# Mutating a minibinder against a Knr4/Smi1-like protein

The target is a Knr4/Smi1-like domain-containing protein from Bacillales.

Target sequence: MELYNGIDFWAEGEEPISDAAISLAEKRLGVKLPPSYKELLKVKNGGTLNFPKFFLEEKDKQRITIPEINGIDFEGEKGILASKHWIKECGLPDHIIILWGDYHSWIALNYEETTEHPTVVYFYTDYENWSQIQIAKDFDRFLKKLSRGHILNPVKLKPSYTRKKM

Starting minibinder: MSPEEILEKIAKALRFIRRKIYYIRNMIEKFIRRIRRRGGPDDEDVEDFMEQLNDKLRALRRLFEYLRYLIRMFLRAIR

Backbone model:
């Protein structure tokens, strides 16, 4: 998947995962993963992003950097299948699937009232409690706000028409 | 709050401190590898990295302040 004229979504990442493995993960999690997230995993099974900036327009013009998005790991403590572990360790709500975090903040898919079509939420803490805000109504909108909110240095990028609109 | 409950919060805060330090180390290592592949950083790379680093350092400072608060509460609870 490309966001900016030949620039891949993934900067680095793991080997692609099969449809069968994705279906097994969905069964284990008890949810349906967003179709666009599944397509990303078939390109790379988690990794670092070429466009990691996300503006929280509703939160006083603050921005966050989302440097990675997790994939599926059946054997280890990484990836979205480890969500229950981090929920318990950090005291997060149990209806989420964690896409990324730095232990003080987390980006997650929110399945509070659904097993399909989750929202995307951002968690942050004052060390007593977690606060959350919805940052996108679905994963597709989350992806679009990454592509819309970032200006990349062109050192390894081909010149593009959008660069002139800065 | 019982002394035992406060000790649990202290232990949790210490685990968060350890994990944040490891996160910062990995963040620095990833940045160094990226700029080496590119033949060095530009001004925007440095600005973005420093913004992220400062955010993590501020979070770590607040976590130490919280730890200090918890220790004071513990000492009062066992008096």
């Amino acid at each position: 998947m490309e966001l900016y004229n030949g620039i891949d979504f993934w900067a680095e990442g793991e080997e692609p995962i099969s449809d069968a493995a994705i279906s097994l993960a969905e069964k284990r999690l008890g949810v349906k993963l967003p179709p666009s997230y599944k397509e990303l995993l078939k390109v790379k099974n988690g990794g670092t992003l070429n466009f990691p900036k996300f503006f929280l327009e509703e939160k006083d013009k603050q921005r966050i950097t989302i440097p990675e998005i997790n994939g599926i790991d059946f054997e280890g403590e990484k990836g979205i299948l480890a969500s229950k572990h981090w929920i318990k360790e950090c005291g997060l709500p149990d209806h989420i699937i964690i896409l990324w975090g730095d232990y003080h903040s987390w980006i997650a898919l929110n399945y509070e009232e659904t097993t399909e079509h989750p929202t995307v939420v951002y968690f942050y803490t004052d060390y007593e409690n977690w606060s959350q805000i919805q940052i996108a109504k679905d994963f597709d909108r989350f992806l679009k706000k990454l592509s819309r909110g970032h200006i990349l240095n062109p050192v390894k990028l081909k010149p593009s028409y959008t660069r002139k609109k800065m | 709050m019982s002394p035992e409950e406060i000790l649990e919060k202290i232990a949790k805060a210490l685990r968060f401190i350890r994990r944040k330090i490891y996160y910062i180390r990995n963040m620095i290592e990833k940045f160094i590898r990226r700029i080496r592949r590119r033949g060095g950083p530009d001004d925007e790379d440095v600005e973005d990295f420093m913004e992220q680093l400062n955010d993590k350092l501020r979070a770590l400072r607040r976590l130490f302040e919280y730890l200090r608060y918890l220790i004071r509460m513990f000492l009062r609870a066992i008096r």

All structures and binding effects here are computed predictions that would need experiments to confirm them.

## 1. Q52T

Q52, on the binder's second helix, rests against T65 on a target strand. Modelled with the target, the Q52T variant is seemingly a weaker binder, so the starting design remains the reference, the best design so far.

No reliable binding arrangement emerges. Threonine is shorter and branches next to the backbone, which may cost both reach and helix stability.

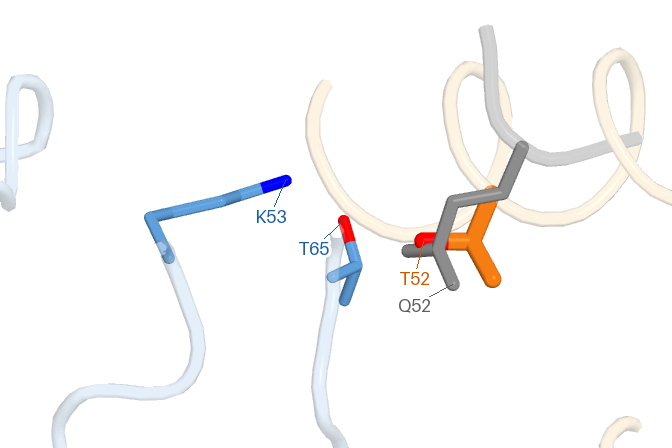
Q52T near target K53 and T65, with the old side chain in gray, the new one in orange and target residues in blue. Only one of the repeated predictions is pictured each time, with dashes for its possible hydrogen bonds; the text follows the consensus of the predictions, so the two can differ.

## 2. D48N/Q52N

Binder D48, also on helix 2, forms a salt bridge with target K53, one turn from Q52 and its contact with target T65. The predicted outcome of D48N/Q52N is no real change in binding, and the reference stays.

N52 still reaches T65, while N48 only grazes target P52, K53 and G149. The binder settles differently, adding a hydrogen bond from its R34 to target N50 and a contact from its E44 to target R148. These may offset the lost salt bridge.

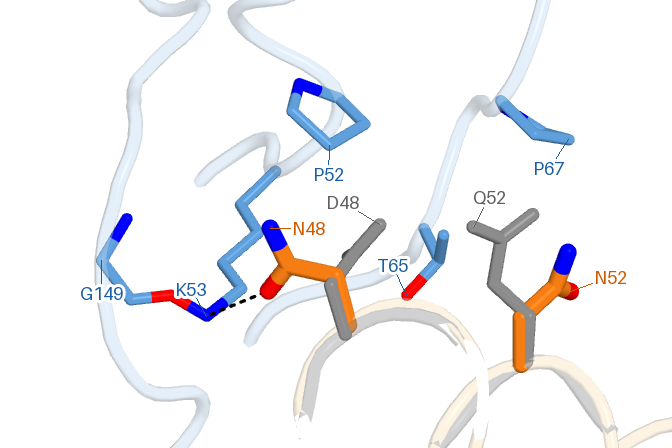
D48N/Q52N near target K53 and T65, with the old binder laid onto the new pose.

## 3. R19I/Q52G

R19, on the binder's first helix, lies against the rings of target W86 and Y103, and Q52 meets target T65. Should the binder carry R19I/Q52G, its affinity is expected to fall sharply. Neither mutation is kept.

The model cannot place this variant with confidence. Isoleucine lacks arginine's reach, and glycine removes a side chain while loosening the helix, so either could be responsible.

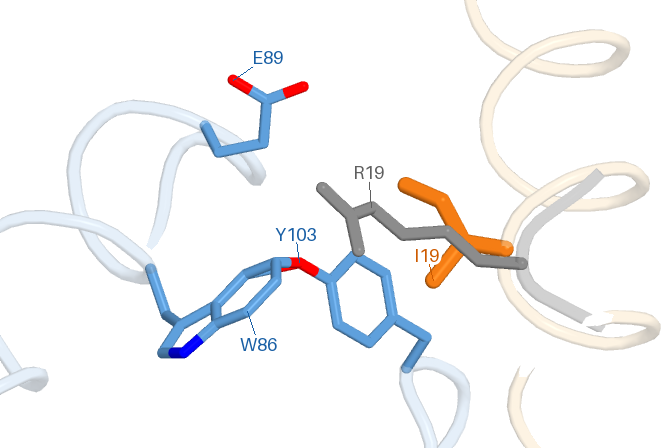
R19I beside target W86, E89 and Y103.

## 4. D48H

This variant changes only binder D48, the salt-bridge partner of target K53. In the modelled complex, D48H appears to be a much weaker binder and is dropped.

Its position on the target is uncertain. Asparagine gave up the same charge with little effect in variant 2, albeit alongside another mutation, so histidine's bulk may be the greater problem.

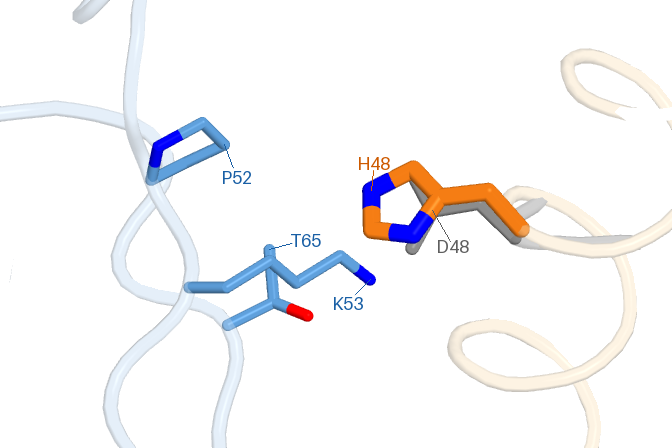
D48H near target P52, K53 and T65, with the variant laid onto the earlier design's pose.

## 5. Y23E/Q52L

Binder Y23, on helix 1, leans on target loop residues D102 and Y103, while Q52 touches target T65. The computed result of Y23E/Q52L is a large loss of binding, leaving the reference unchanged.

No convincing complex forms. Glutamate removes a ring and brings negative charge toward the acidic D102, a plausible cause, although leucine's share is unknown.

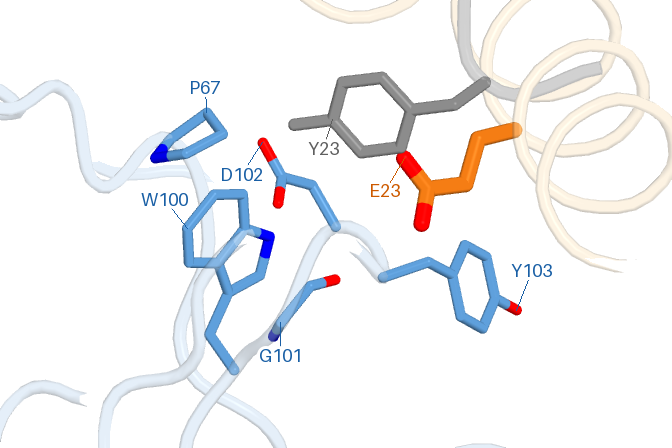
Y23E near target W100, D102 and Y103.

## 6. F16L/R19Y

On helix 1, binder F16 contacts target C90 and R19 contacts target W86 and Y103. With F16L/R19Y, affinity is predicted to rise, and this variant becomes the reference.

The binder repositions. Y19 lies against target W86, E89 and Y103 and hydrogen-bonds to E89, while L16 just brushes Y103. Tyrosine seems well suited here, offering a ring to the aromatic residues and a hydroxyl to the acid. Because the mutations arrive together, neither can take sole credit.

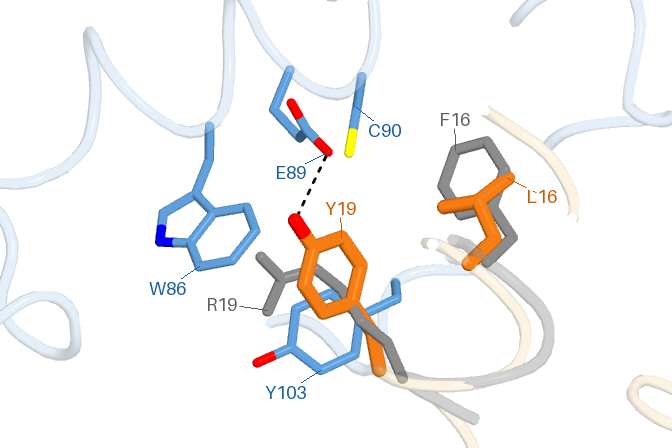
F16L/R19Y beside target W86, E89, C90 and Y103.

## 7. Y23A/R62L

In the new reference, binder Y23 hydrogen-bonds to target W100 as well as touching D102 and Y103. R62, on helix 2, only skims target Y127. The Y23A/R62L variant is seemingly a far weaker binder in the model and is set aside.

It has no dependable placement. Alanine can replace neither tyrosine's broad surface nor its hydrogen bond, making it the likelier culprit, though R62L is not tested alone.

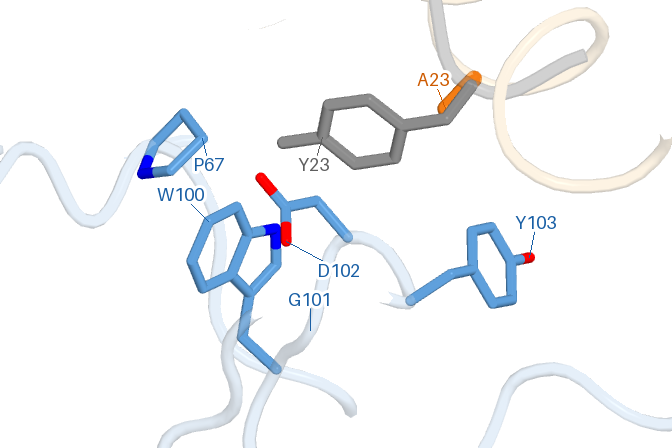
Y23A near target W100, D102 and Y103.

## 8. Y19F/Y23T

Both binder tyrosines combine packing with a hydrogen bond, Y19 to target E89 and Y23 to target W100. The predicted outcome of Y19F/Y23T is a steep loss of binding, so both tyrosines stay.

The prediction settles on no clear arrangement. Phenylalanine keeps the ring but lacks the hydroxyl, and threonine's hydroxyl sits on a much shorter side chain. Both anchors may be weakened at once.

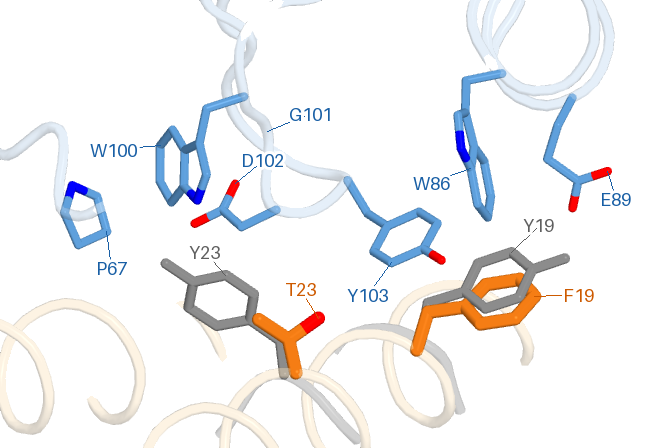
Y19F/Y23T near target W86, E89, W100, D102 and Y103.

## 9. Y23K/A59I

Y23 meets target W100, D102 and Y103. Binder A59, on helix 2, nestles against target H104 and makes a backbone hydrogen bond with target Y127. Should the binder carry Y23K/A59I, its modelled affinity drops greatly, and the reference holds.

The docking is again uncertain. Lysine could complement D102 in charge but offers no ring, and isoleucine may crowd a close approach that alanine allows.

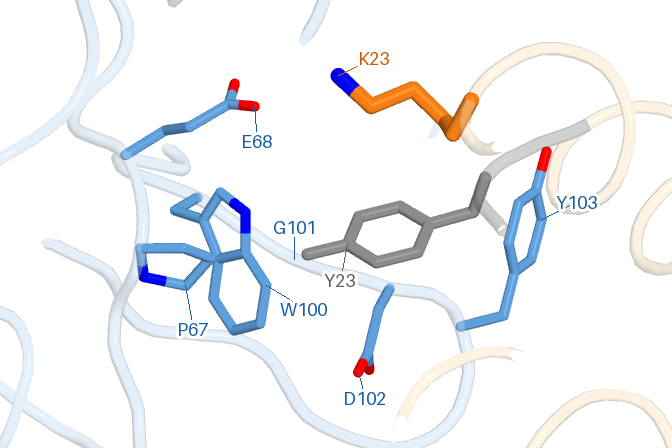
Y23K near target E68, W100, D102 and Y103.

## 10. K20R/D48G

Binder K20, on helix 1, lies along target Y103 and H104, while D48 now has only a glancing contact with target K53. Modelled with the target, K20R/D48G seems no different as a binder and is not adopted.

R20 retains both neighbors and hydrogen-bonds to the Y103 backbone, and G48 has no lasting contact. As the binder moves, its K12 leaves target C90 and its A59 loses the backbone bond to target Y127. Gains and losses may roughly cancel.

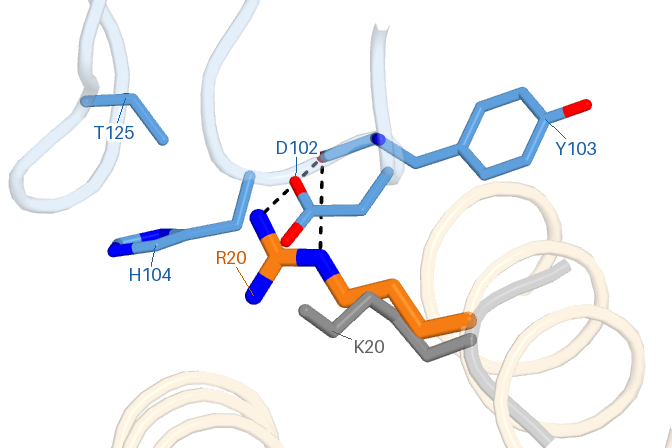
K20R beside target D102, Y103 and H104.

## 11. R15L/E47Q

Binder R15, on helix 1, rests against target E89 and forms a salt bridge with it. E47, on helix 2, has no consistent partner. The computed effect of R15L/E47Q is a loss of binding, and the pair is discarded.

L15 hardly reaches E89, and Q47 makes only faint contact with target H150. The missing salt bridge is the likeliest explanation, since leucine cannot pair with an acid, though the mutations are not separated.

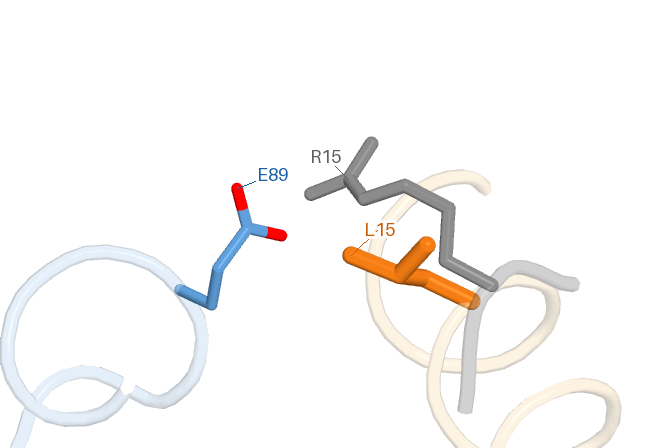
R15L beside target E89.

## 12. D48R

Binder D48 sits at the edge of the interface, just within reach of target K53. With D48R, affinity is expected to fall substantially, so aspartate remains.

R48 finds no stable partner, the binder is displaced, and its K12 loses contact with target C90. A long, positive side chain may be unwelcome near K53. So far, small asparagine and glycine have been tolerated here in double mutants, while larger histidine and arginine have not.

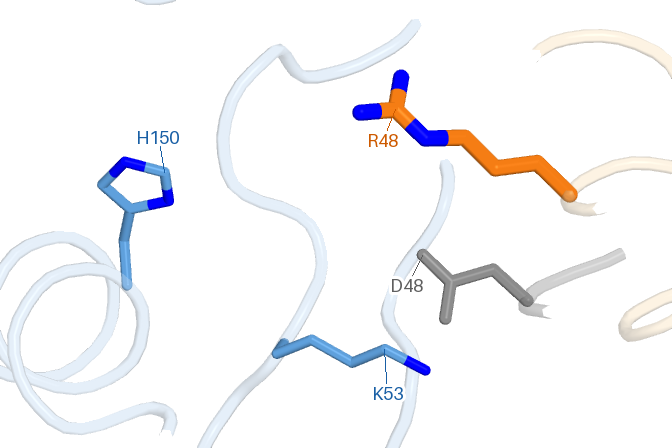
D48R near target K53 and H150.

## 13. E44M

Binder E44, on helix 2, hydrogen-bonds to target H150. The modelled E44M variant appears to bind about as well as the reference, which is retained.

Methionine loses that bond and makes no regular contact in its place. The bond probably adds little, as is common where water can satisfy the same polar groups.

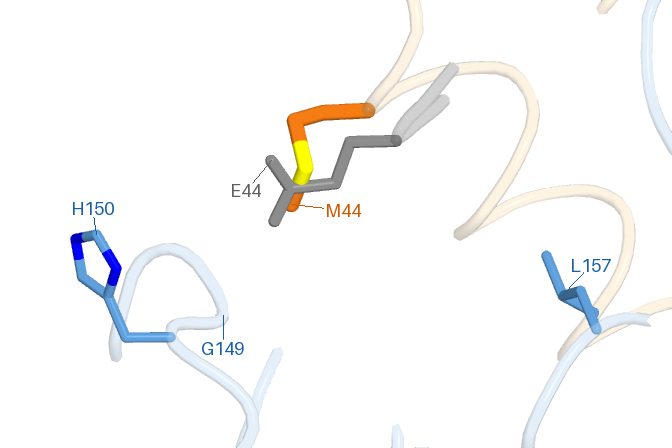
E44M near target G149, H150 and L157.

## 14. R34K

R34, on binder helix 1, has no persistent contact with the target in the reference. The predicted outcome of R34K is essentially unchanged binding, and it is not carried forward.

K34 lightly touches target E12. Keeping the same charge at a peripheral position apparently disturbs little.

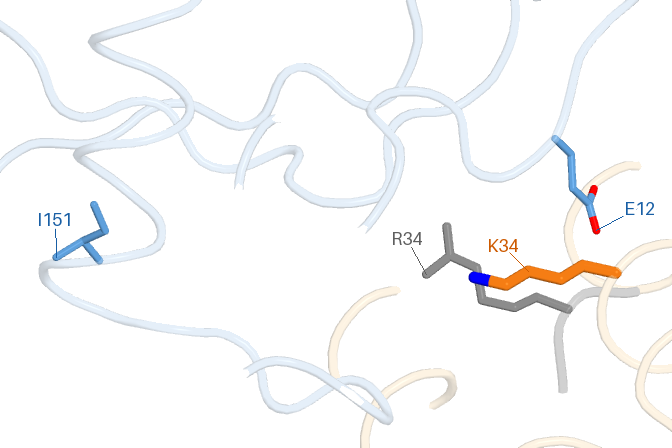
R34K near target E12 and I151.

## 15. Y19D/Q52W

Binder Y19 sits among target W86, E89 and Y103, and Q52 both touches and hydrogen-bonds to target T65. Should the binder carry Y19D/Q52W, its computed affinity falls steeply. The reference stands.

No trustworthy complex is found. Aspartate strips away the ring and puts a negative charge near E89, while tryptophan may be too bulky beside T65. Either could account for the result.

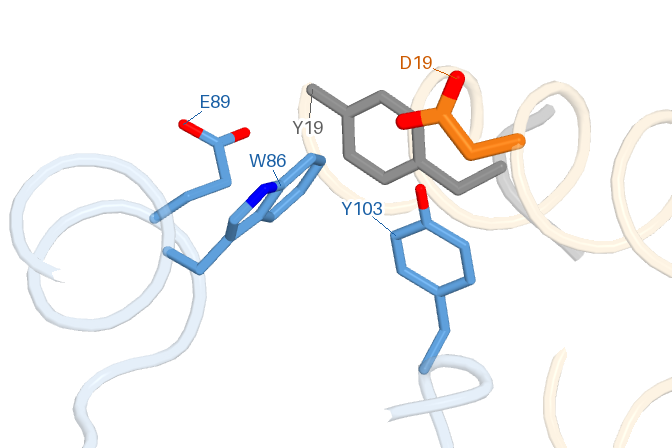
Y19D beside target W86, E89 and Y103.

## 16. Q52M/K56N

Q52 hydrogen-bonds to target T65, and one turn along helix 2, binder K56 lies against target D102 in a salt bridge. In the modelled complex, Q52M/K56N is seemingly a stronger binder, and it becomes the reference.

M52 contacts both T65 and target P67. N56 only grazes target D102 and H104, but neighboring binder D55 gains a hydrogen bond to H104. Methionine's flexible, unbranched chain may suit the nonpolar surfaces of T65 and P67. The mutations cannot be credited separately, but the D102 salt bridge appears dispensable in this setting.

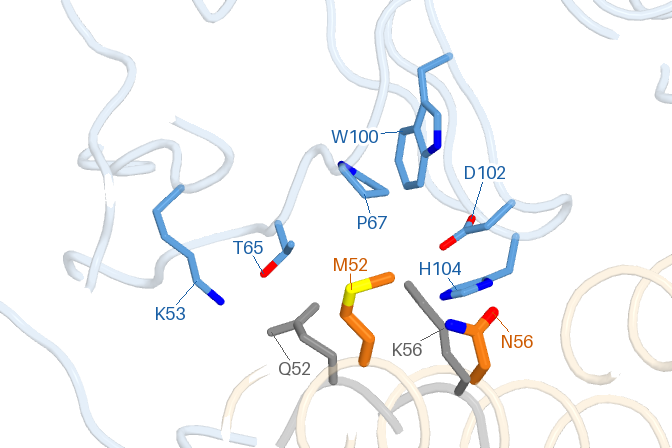
Q52M/K56N near target T65, P67, D102 and H104.

## 17. K20M

Binder K20 now touches target Y103 and hydrogen-bonds to target H104 and the backbone of D102. The predicted outcome of K20M is a gain in binding, making this the new reference.

M20 rests against H104 and the binder resettles. Its L16 now packs against target Y103 and Y127, and its N56 takes over from D55 in hydrogen-bonding to H104. Methionine keeps much of lysine's length without a charge to bury, which may allow a snugger fit among these rings.

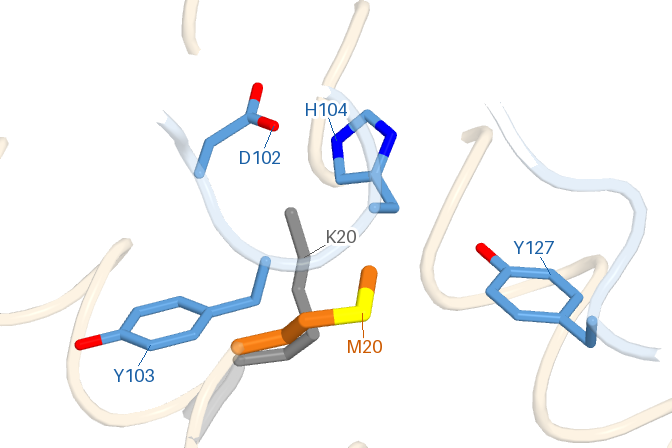
K20M beside target D102, Y103, H104 and Y127.

## 18. Y19F/Y66R

Binder Y19 hydrogen-bonds to target E89 while contacting W86 and Y103. Y66, on helix 2, lies against target Y127 and E128 and hydrogen-bonds to E128. With Y19F/Y66R, affinity is expected to drop sharply, and neither mutation is kept.

F19 preserves the packing but loses the bond to E89. R66 keeps both neighbors, forming a salt bridge with E128 and a hydrogen bond to the Y127 backbone. The missing hydroxyl at 19 or ring at 66 may matter, but these contacts do not fully explain so large a predicted loss.

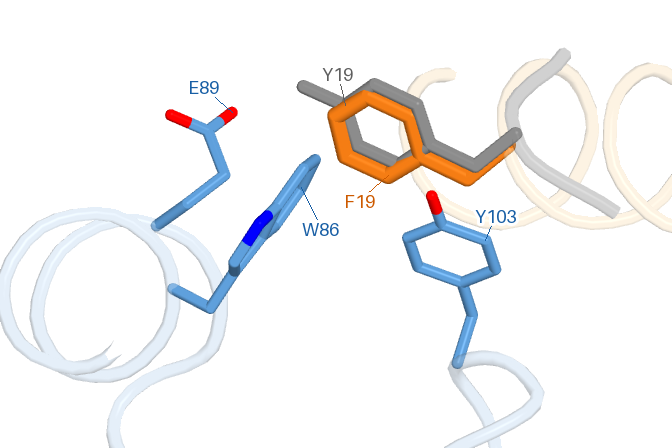
Y19F beside target W86, E89 and Y103.

## What the target wants

The best design is variant 17, carrying F16L/R19Y/K20M/Q52M/K56N. It is predicted to bind far better than the starting design, with a confidently modelled interface.

Final sequence: MSPEEILEKIAKALRLIRYMIYYIRNMIEKFIRRIRRRGGPDDEDVEDFMEMLNDNLRALRRLFEYLRYLIRMFLRAIR

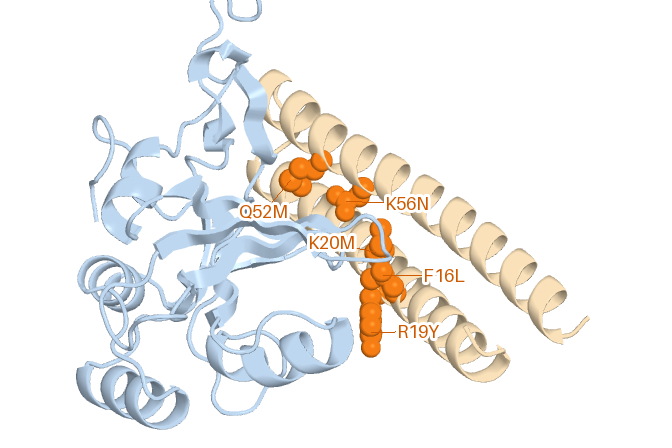
The final complex, with the target in pale blue, the binder in pale orange and side chains that differ from the start as orange spheres.

The predictions favor aromatic and nonpolar side chains around the target's exposed rings. On binder helix 1, that means leucine at 16 against target Y103 and Y127, tyrosine at 19 against W86 and Y103 with its hydroxyl bonded to E89, methionine at 20 against H104, and tyrosine at 23 against D102 and Y103. Every variant that replaces either tyrosine fares much worse, although each includes a second mutation.

On helix 2, the favored combination is methionine at 52, over target T65 and P67, with asparagine at 56 bonded to H104. Small A59 fits close to target H104 and Y127, while binder L63 and Y66 also meet Y127.

Complementary charges surround this core. Binder K9, R15, K30 and R37 pair with target E128, E89, E68 and E12, respectively, while binder D48 and E51 face target K53. Positions 34 and 44 appear tolerant of the changes tried.

The predictions argue against histidine or arginine at 48 and threonine at 52 and, less directly, against acids at 19 or 23, bulk at 59 and losing the positive charge at 15. They favor overall fit above any single polar bond, since the best design gives up the starting salt bridges to target D102.